# Design review: a minibinder for a PTS EIIA type-1 domain

The target is a PTS EIIA type-1 domain-containing protein from Pseudoalteromonas.

Target sequence: MIFSTPIKYAPITQIANPLLHIASPFSGKVLPLIHHPVQLFSTGVLGIGVIVKTNQALMLAPCKGKVIRTTQQGCEFVIRAESGLQLLIHLHIPSEYKKMENLLQHSVGKKSVSPGDVLCYYDVPQDTPILGSLIILNADKLGPCYYPLNNVNAGKDPLITLARACKL

Starting binder, 86 residues: NSNDNSPESIADLARQFALKVRIKRLAKELIQVYAAFMAFQSSERGGDVETARRFRRRMAELFNEIMRLKAQYDAIEARLERRRRQ

Predicted complex (target, then binder):
Amino acid sequence: MIFSTPIKYAPITQIANPLLHIASPFSGKVLPLIHHPVQLFSTGVLGIGVIVKTNQALMLAPCKGKVIRTTQQGCEFVIRAESGLQLLIHLHIPSEYKKMENLLQHSVGKKSVSPGDVLCYYDVPQDTPILGSLIILNADKLGPCYYPLNNVNAGKDPLITLARACKL
Amino acid sequence: NSNDNSPESIADLARQFALKVRIKRLAKELIQVYAAFMAFQSSERGGDVETARRFRRRMAELFNEIMRLKAQYDAIEARLERRRRQ
């Protein structure tokens, strides 16, 4: 991560002074963002975040918010949450499956979302390598951020927890 | 820390600060270009190959410059750390 406070692993029960939990858009194993194959994400130049290694090409809205940006393929959304956070949510699947015929469900074209809305859902073969990413684009003034290493369930489990800085 | 009081260390700290400011400015521009590229891909002109190449070139330029400046920042940090051990 470039100069931002690094996001750290912590079990949710061990986080001091939690302020906000961001629900996971993806189901699967949580991994540090540094392991993303795309350098634009893994270097943290866009912001802090994590990846979720998932077995389903399914992305859910993590919160109520406004859709600032999306693509016609529905594999990426920028959502402004009511908290003021700008969240980049990205689904990394092989390019041969990013076709409209494989896009089973989506929120492309919507101006707002509710928690658990299907942002996109792709029909991909079993064992297709799939990574979900959640990146906070405006993280330069945040206090400590934490993520679990456990598996998470989309729409149910926290993926990133923001905590109050000790100085406050 | 007496090692941070030398003229060389003071100059190094000032240079690091200038690098940090510039890197942060470039990162904000990169986020803006990335968001603009997303908007372009969603538009009726989203299939224009030349415009897509211009966006990708601009993002690569910003990314490479950020990484170049970060390497300079890290080299200064390593030099400062060596002086603190003396």

The site combines a hydrophobic surface, including target Phe3, Leu40, Val45 and Leu46, with a more polar stretch around the strand residues Arg69 and Glu76. The binder covers it with two helices. All structures and binding effects described here are computed, not measured.

## 1. Y34F/K70L

For binding to the target, Y34F/K70L is predicted to be strongly detrimental. In the baseline, the best design so far, binder Tyr34 hydrogen-bonds to target Glu76, and binder Lys70 lies against target Ile2 and Phe3. The swaps remove a hydroxyl and a charge, but with no reliable pose, neither loss can be singled out.

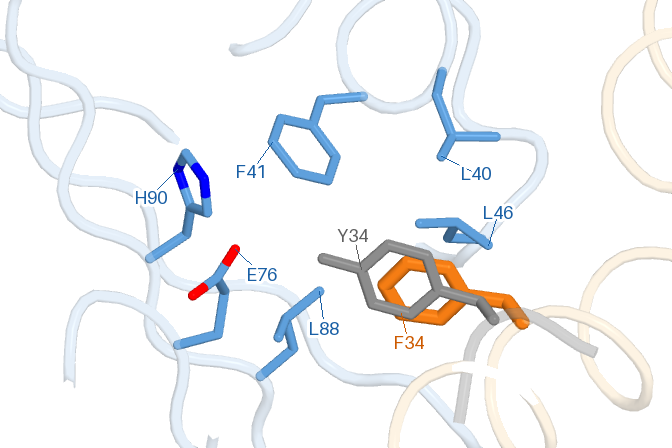
Y34F near target Leu40, Glu76 and Leu88, with the old side chain gray, the new one orange and target residues blue. These views use one predicted model apiece and draw its polar contacts as dashes; only those that persist from model to model count as bonds in the text.

## 2. Y34L/F40P

With Y34L/F40P, predicted binding stays about where it was. Binder Leu34 gives up the bond to target Glu76 and meets target Leu46, while binder position 40 remains without steady contact. The pose shifts, bringing binder Ile23 onto target Ile2 and binder Ile66 onto target Val45, which may compensate. Neither swap is kept.

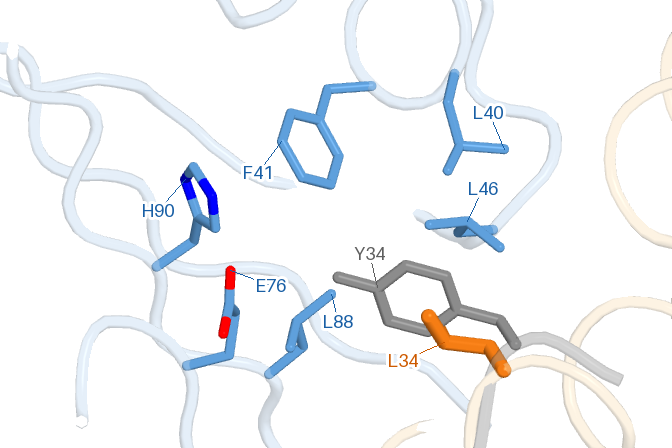
Y34L among target Leu40, Leu46 and Glu76.

## 3. I23L/A27L

When you put I23L/A27L into the binder, predicted affinity falls. Binder Ile23 rests on target Phe3, and binder Ala27 just grazes target Val45. The variant has no dependable pose; altered branching at 23 or added bulk at 27 could spoil the fit.

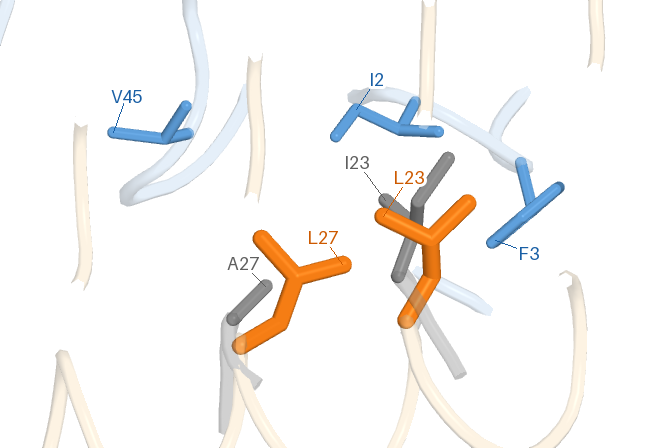
I23L and A27L beside target Ile2, Phe3 and Val45.

## 4. F55Y

The computed effect of F55Y on binding is neutral. Neither ring at this helix 2 position makes lasting contact with the target, so the added hydroxyl presumably has little to act on. The baseline stands.

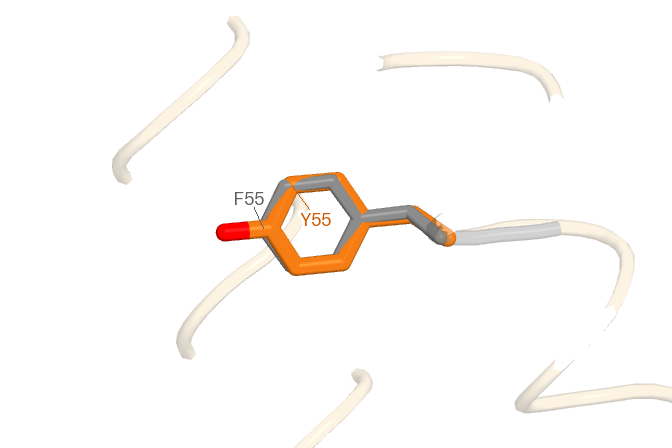
F55Y, with no target residue close enough to draw.

## 5. F63Y/K70W

Set against the baseline, F63Y/K70W is far inferior in predicted binding. Binder Phe63 nestles among target Gln39, Leu40, Thr43 and Val45, where a hydroxyl may be hard to accommodate. Tryptophan at binder position 70 could also crowd target Ile2 and Phe3. No convincing pose emerges to separate these explanations.

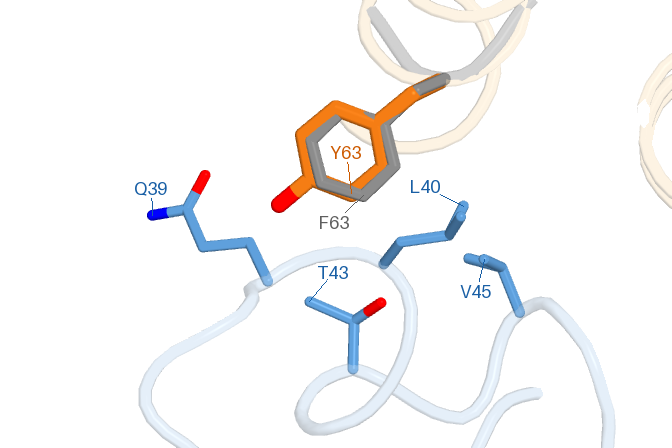
F63Y, laid onto the earlier pose, with target Gln39, Leu40, Thr43 and Val45.

## 6. M38Y/Y73L

For modelled binding, M38Y/Y73L is highly detrimental. Binder Met38 spreads across target Arg69 to Thr71 and Glu76 to Val78, a surface that a rigid ring may follow poorly. The other swap removes the binder's Tyr73 ring from target Phe3. Either could explain why the variant cannot be placed reliably.

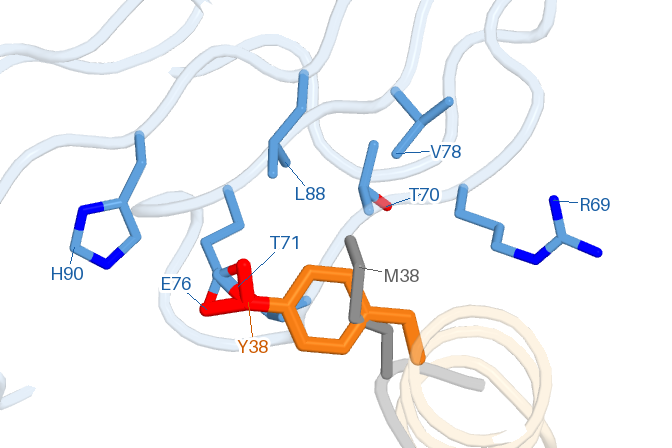
M38Y against target Arg69, Thr71, Glu76 and Val78.

## 7. A27Y

When it comes to A27Y, predicted binding gets much worse. Binder Ala27 only brushes target Val45, but light contact need not mean spare room. The variant has no trustworthy pose, plausibly because tyrosine holds helix 1 off the surface.

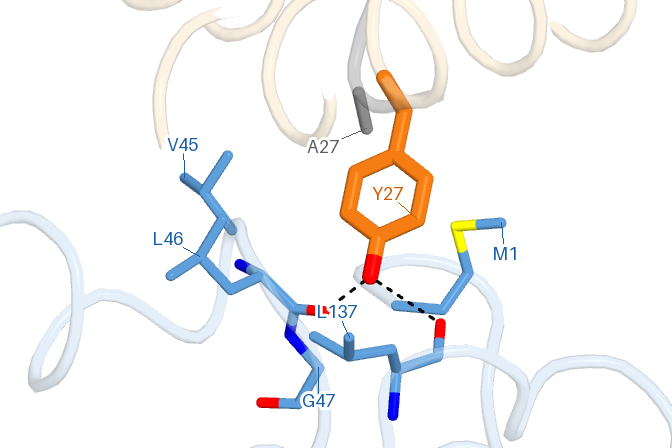
A27Y near target Met1, Val45 and Leu46.

## 8. K20L/Y73F

Put K20L/Y73F into the binder, and expected affinity falls sharply. Binder Lys20 and Tyr73 both lean on target Phe3, from different helices. Making them more hydrophobic might seem to suit that ring, yet the pose becomes uncertain, and the contacts do not explain why.

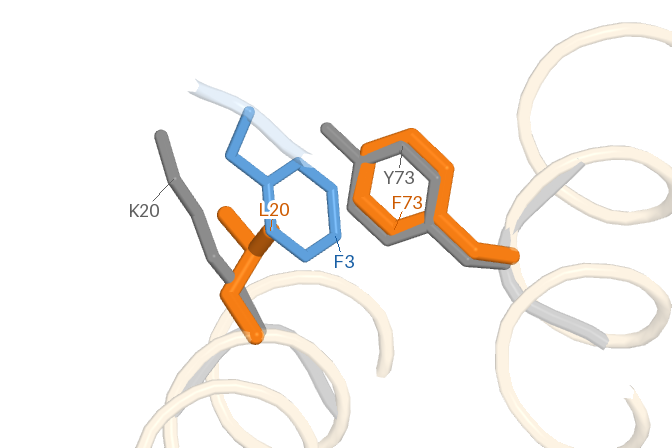
K20L and Y73F, laid onto the earlier pose, around target Phe3.

## 9. Y73M

The effect of Y73M on predicted binding is negative. A flexible chain replaces the binder ring that meets target Phe3, and no clear pose remains. This lone swap suggests that tyrosine's shape or hydroxyl supplies something that hydrophobicity alone does not.

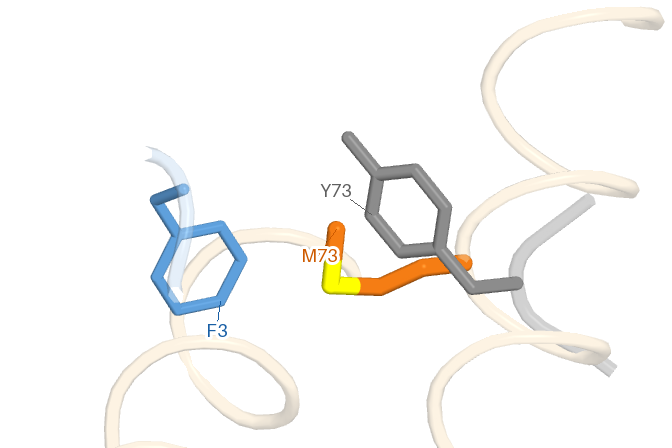
Y73M beside target Phe3.

## 10. R15Q/M59K

Compared with the baseline, R15Q/M59K is far superior in computed binding. Neither position touches the target steadily, before or after. Elsewhere, binder Tyr34 gains packing against target Phe41, Leu46 and Glu76. The benefit therefore looks indirect, perhaps through redistributed charge or the way the helices settle, and cannot be assigned to either swap. Both are carried forward as the new baseline.

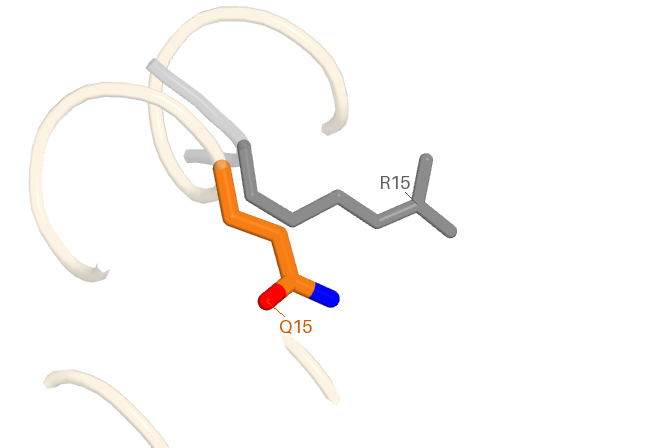
R15Q, with no target residue near enough to show.

## 11. A27L

For binding to the target, A27L is predicted to be severely detrimental. Binder Ala27 sits at the edge of target Val45, and leucine there leaves no credible pose. Together with step 7, this suggests that the position has little room for bulk, whether aromatic or aliphatic.

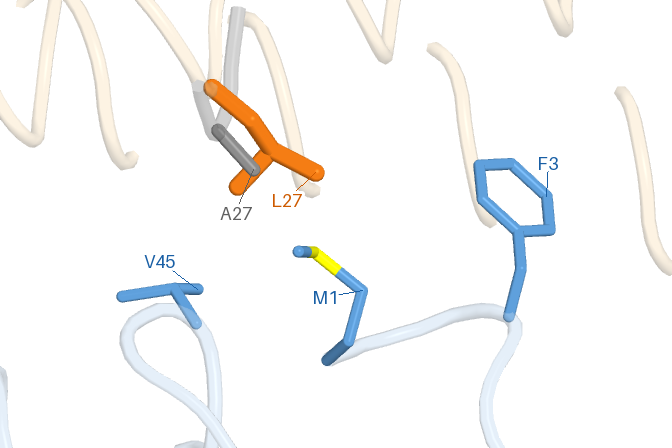
A27L near target Met1, Phe3 and Val45.

## 12. A35W

With A35W, modelled binding gets much worse. Binder Trp35 lies against target Arg69 but loses the backbone hydrogen bond that alanine makes to it. Binder Leu30 and Tyr34 also leave target Leu46, and binder Met38 leaves target Phe77. The large indole probably wedges helix 1 away.

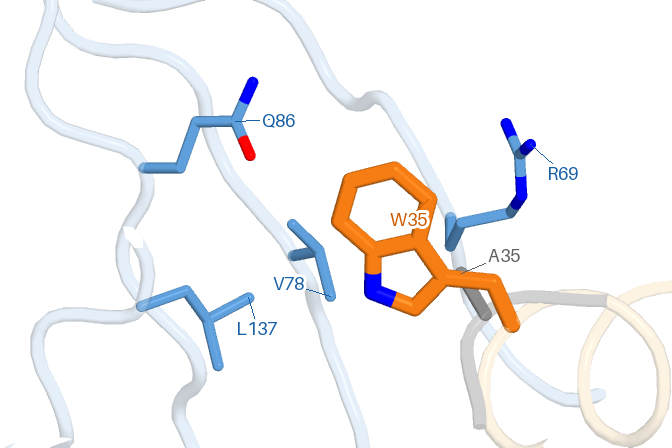
A35W with target Arg69, Val78, Gln86 and Leu137.

## 13. I23V

When I23V goes into the binder, predicted affinity drops steeply. In this baseline, binder Ile23 reaches target Ile2 and Phe3. Valine is one carbon smaller and may fall short of them, though the variant's pose is too uncertain to confirm it.

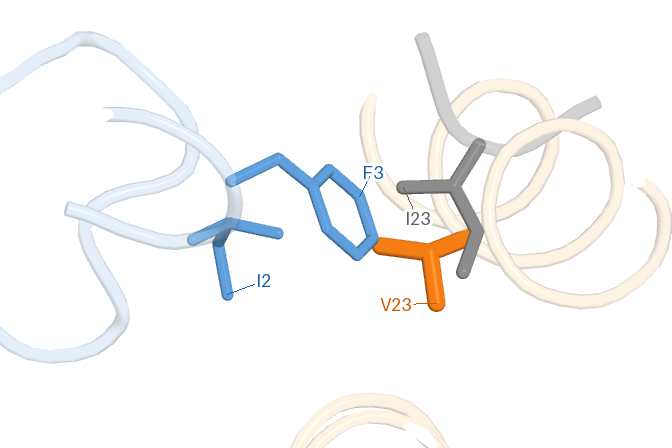
I23V beside target Ile2 and Phe3.

## 14. I23K/S42A

The expected effect of I23K/S42A on binding is strongly negative. Binder Lys23 keeps target Phe3 but loses Ile2, and brings a charge to a hydrophobic patch. Binder Ala42 lacks serine's hydrogen bond to the target Thr70 backbone, although its own backbone bonds to target Gln72. Binder Leu30 also parts from target Leu40. Either swap could be responsible.

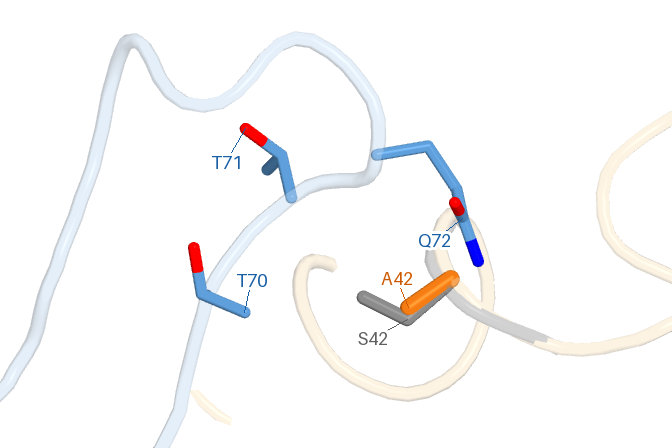
S42A near target Thr70, Thr71 and Gln72.

## 15. M38H

Against the baseline, the M38H variant shows far inferior predicted binding. Binder Met38 fits along target Arg69, Glu76, Val78 and their neighbours, whereas histidine yields no settled pose. A flexible, nonpolar chain seems to suit this surface better than a polar ring, a reading consistent with step 6.

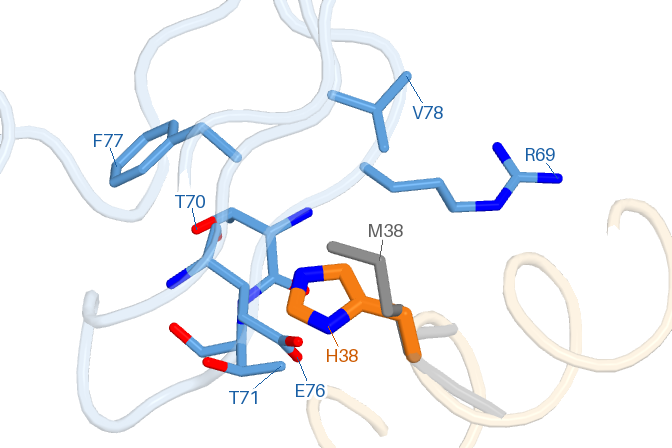
M38H, laid onto the earlier pose, with target Arg69, Glu76, Phe77 and Val78.

## 16. K24I/F63H

For computed binding, K24I/F63H is very detrimental. Isoleucine cannot keep the salt bridge between binder Lys24 and target Asp140, and histidine puts a smaller, polar ring where binder Phe63 meets target Leu40 and Val45. Both are plausible costs, but there is no firm pose to inspect.

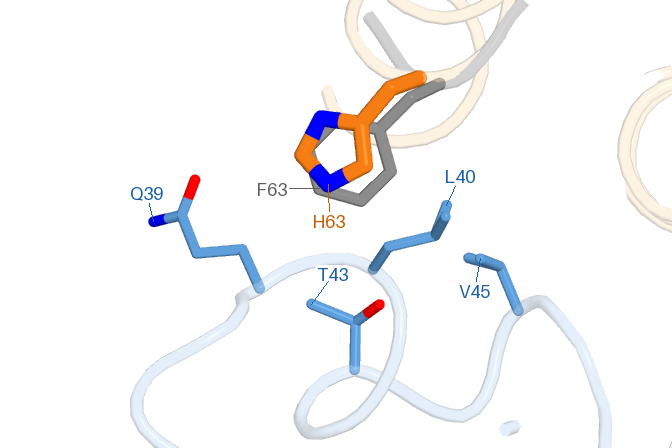
F63H, laid onto the earlier pose, among target Gln39, Leu40, Thr43 and Val45.

## 17. Y34K/F63Q

As for Y34K/F63Q, predicted binding gets far worse. In a shifted pose, binder Lys34 meets target Phe3, and binder Gln63 hydrogen-bonds to the target Val45 backbone. Binder Leu30 and Ile31 lose target Leu46, and binder Ala35 loses its bond to target Arg69. The new contacts apparently cannot replace the broad packing of the aromatic rings.

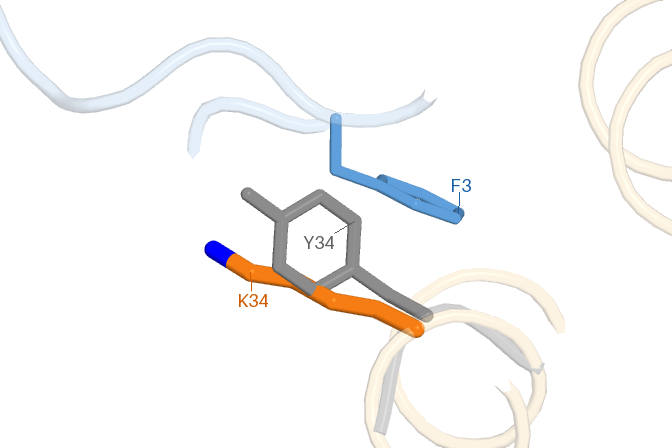
Y34K near target Phe3, with the old binder laid onto the new pose.

## 18. A35L

When you put A35L into the binder, predicted affinity rises. Binder Leu35 retains the backbone hydrogen bond to target Arg69 and adds packing against target Arg69 and Val78. Leucine seems to fill space that alanine leaves open and tryptophan overfills, outweighing the lost bond between binder Ser42 and target Thr70. The swap is kept.

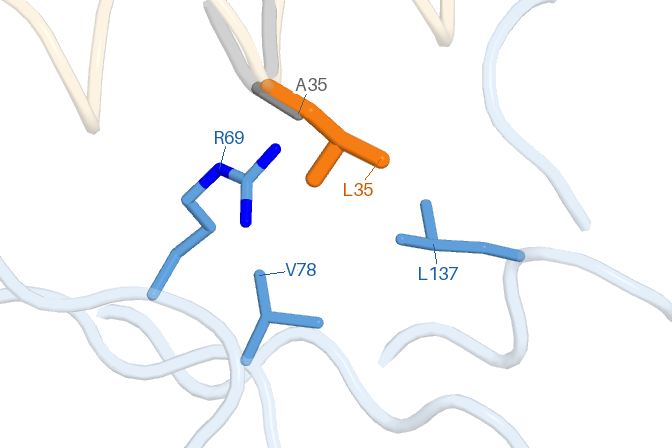
A35L with target Arg69, Val78 and Leu137.

## The resulting design

The best design overall carries R15Q/A35L/M59K and is predicted to bind far better than the start, with a confidently modelled interface.

Final sequence: NSNDNSPESIADLAQQFALKVRIKRLAKELIQVYLAFMAFQSSERGGDVETARRFRRRKAELFNEIMRLKAQYDAIEARLERRRRQ

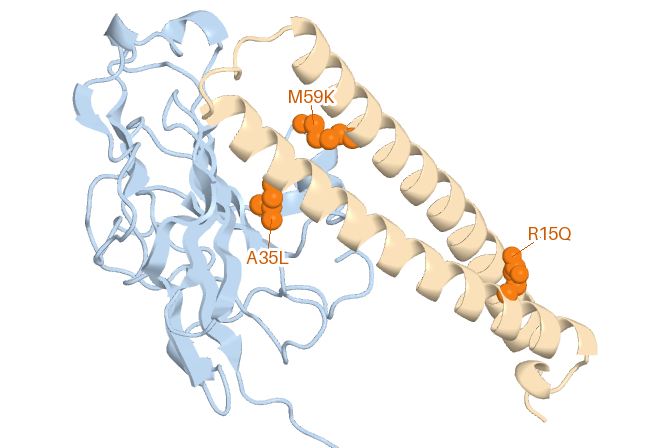
The whole final complex, with the target pale blue, the binder pale orange and the R15Q/A35L/M59K side chains as orange spheres.

## What this target wants

The predictions favor a largely hydrophobic binder face built around Tyr34, Met38 and Phe63. Binder Tyr34 combines broad packing with a hydrogen bond to target Glu76, although leucine is tolerated there alongside F40P in a shifted pose. The target strands around Arg69 and Val78 suit flexible methionine at binder position 38 and medium-sized leucine at 35. Phenylalanine remains the choice at binder position 63, over target Leu40 and Val45, though its replacements appear only in paired swaps.

Around target Phe3, the models prefer binder Ile23 and Tyr73, with a small alanine at 27. The binder lysines at 20, 24 and 70 are worth retaining, again on paired evidence only. Away from the interface, binder Gln15 and Lys59 are favored as a pair.

The predictions argue against bulk at binder position 27, tryptophan at 35, polar rings at 38, a shorter side chain at 23, and replacing the aromatics at 34 and 63 together with polar chains.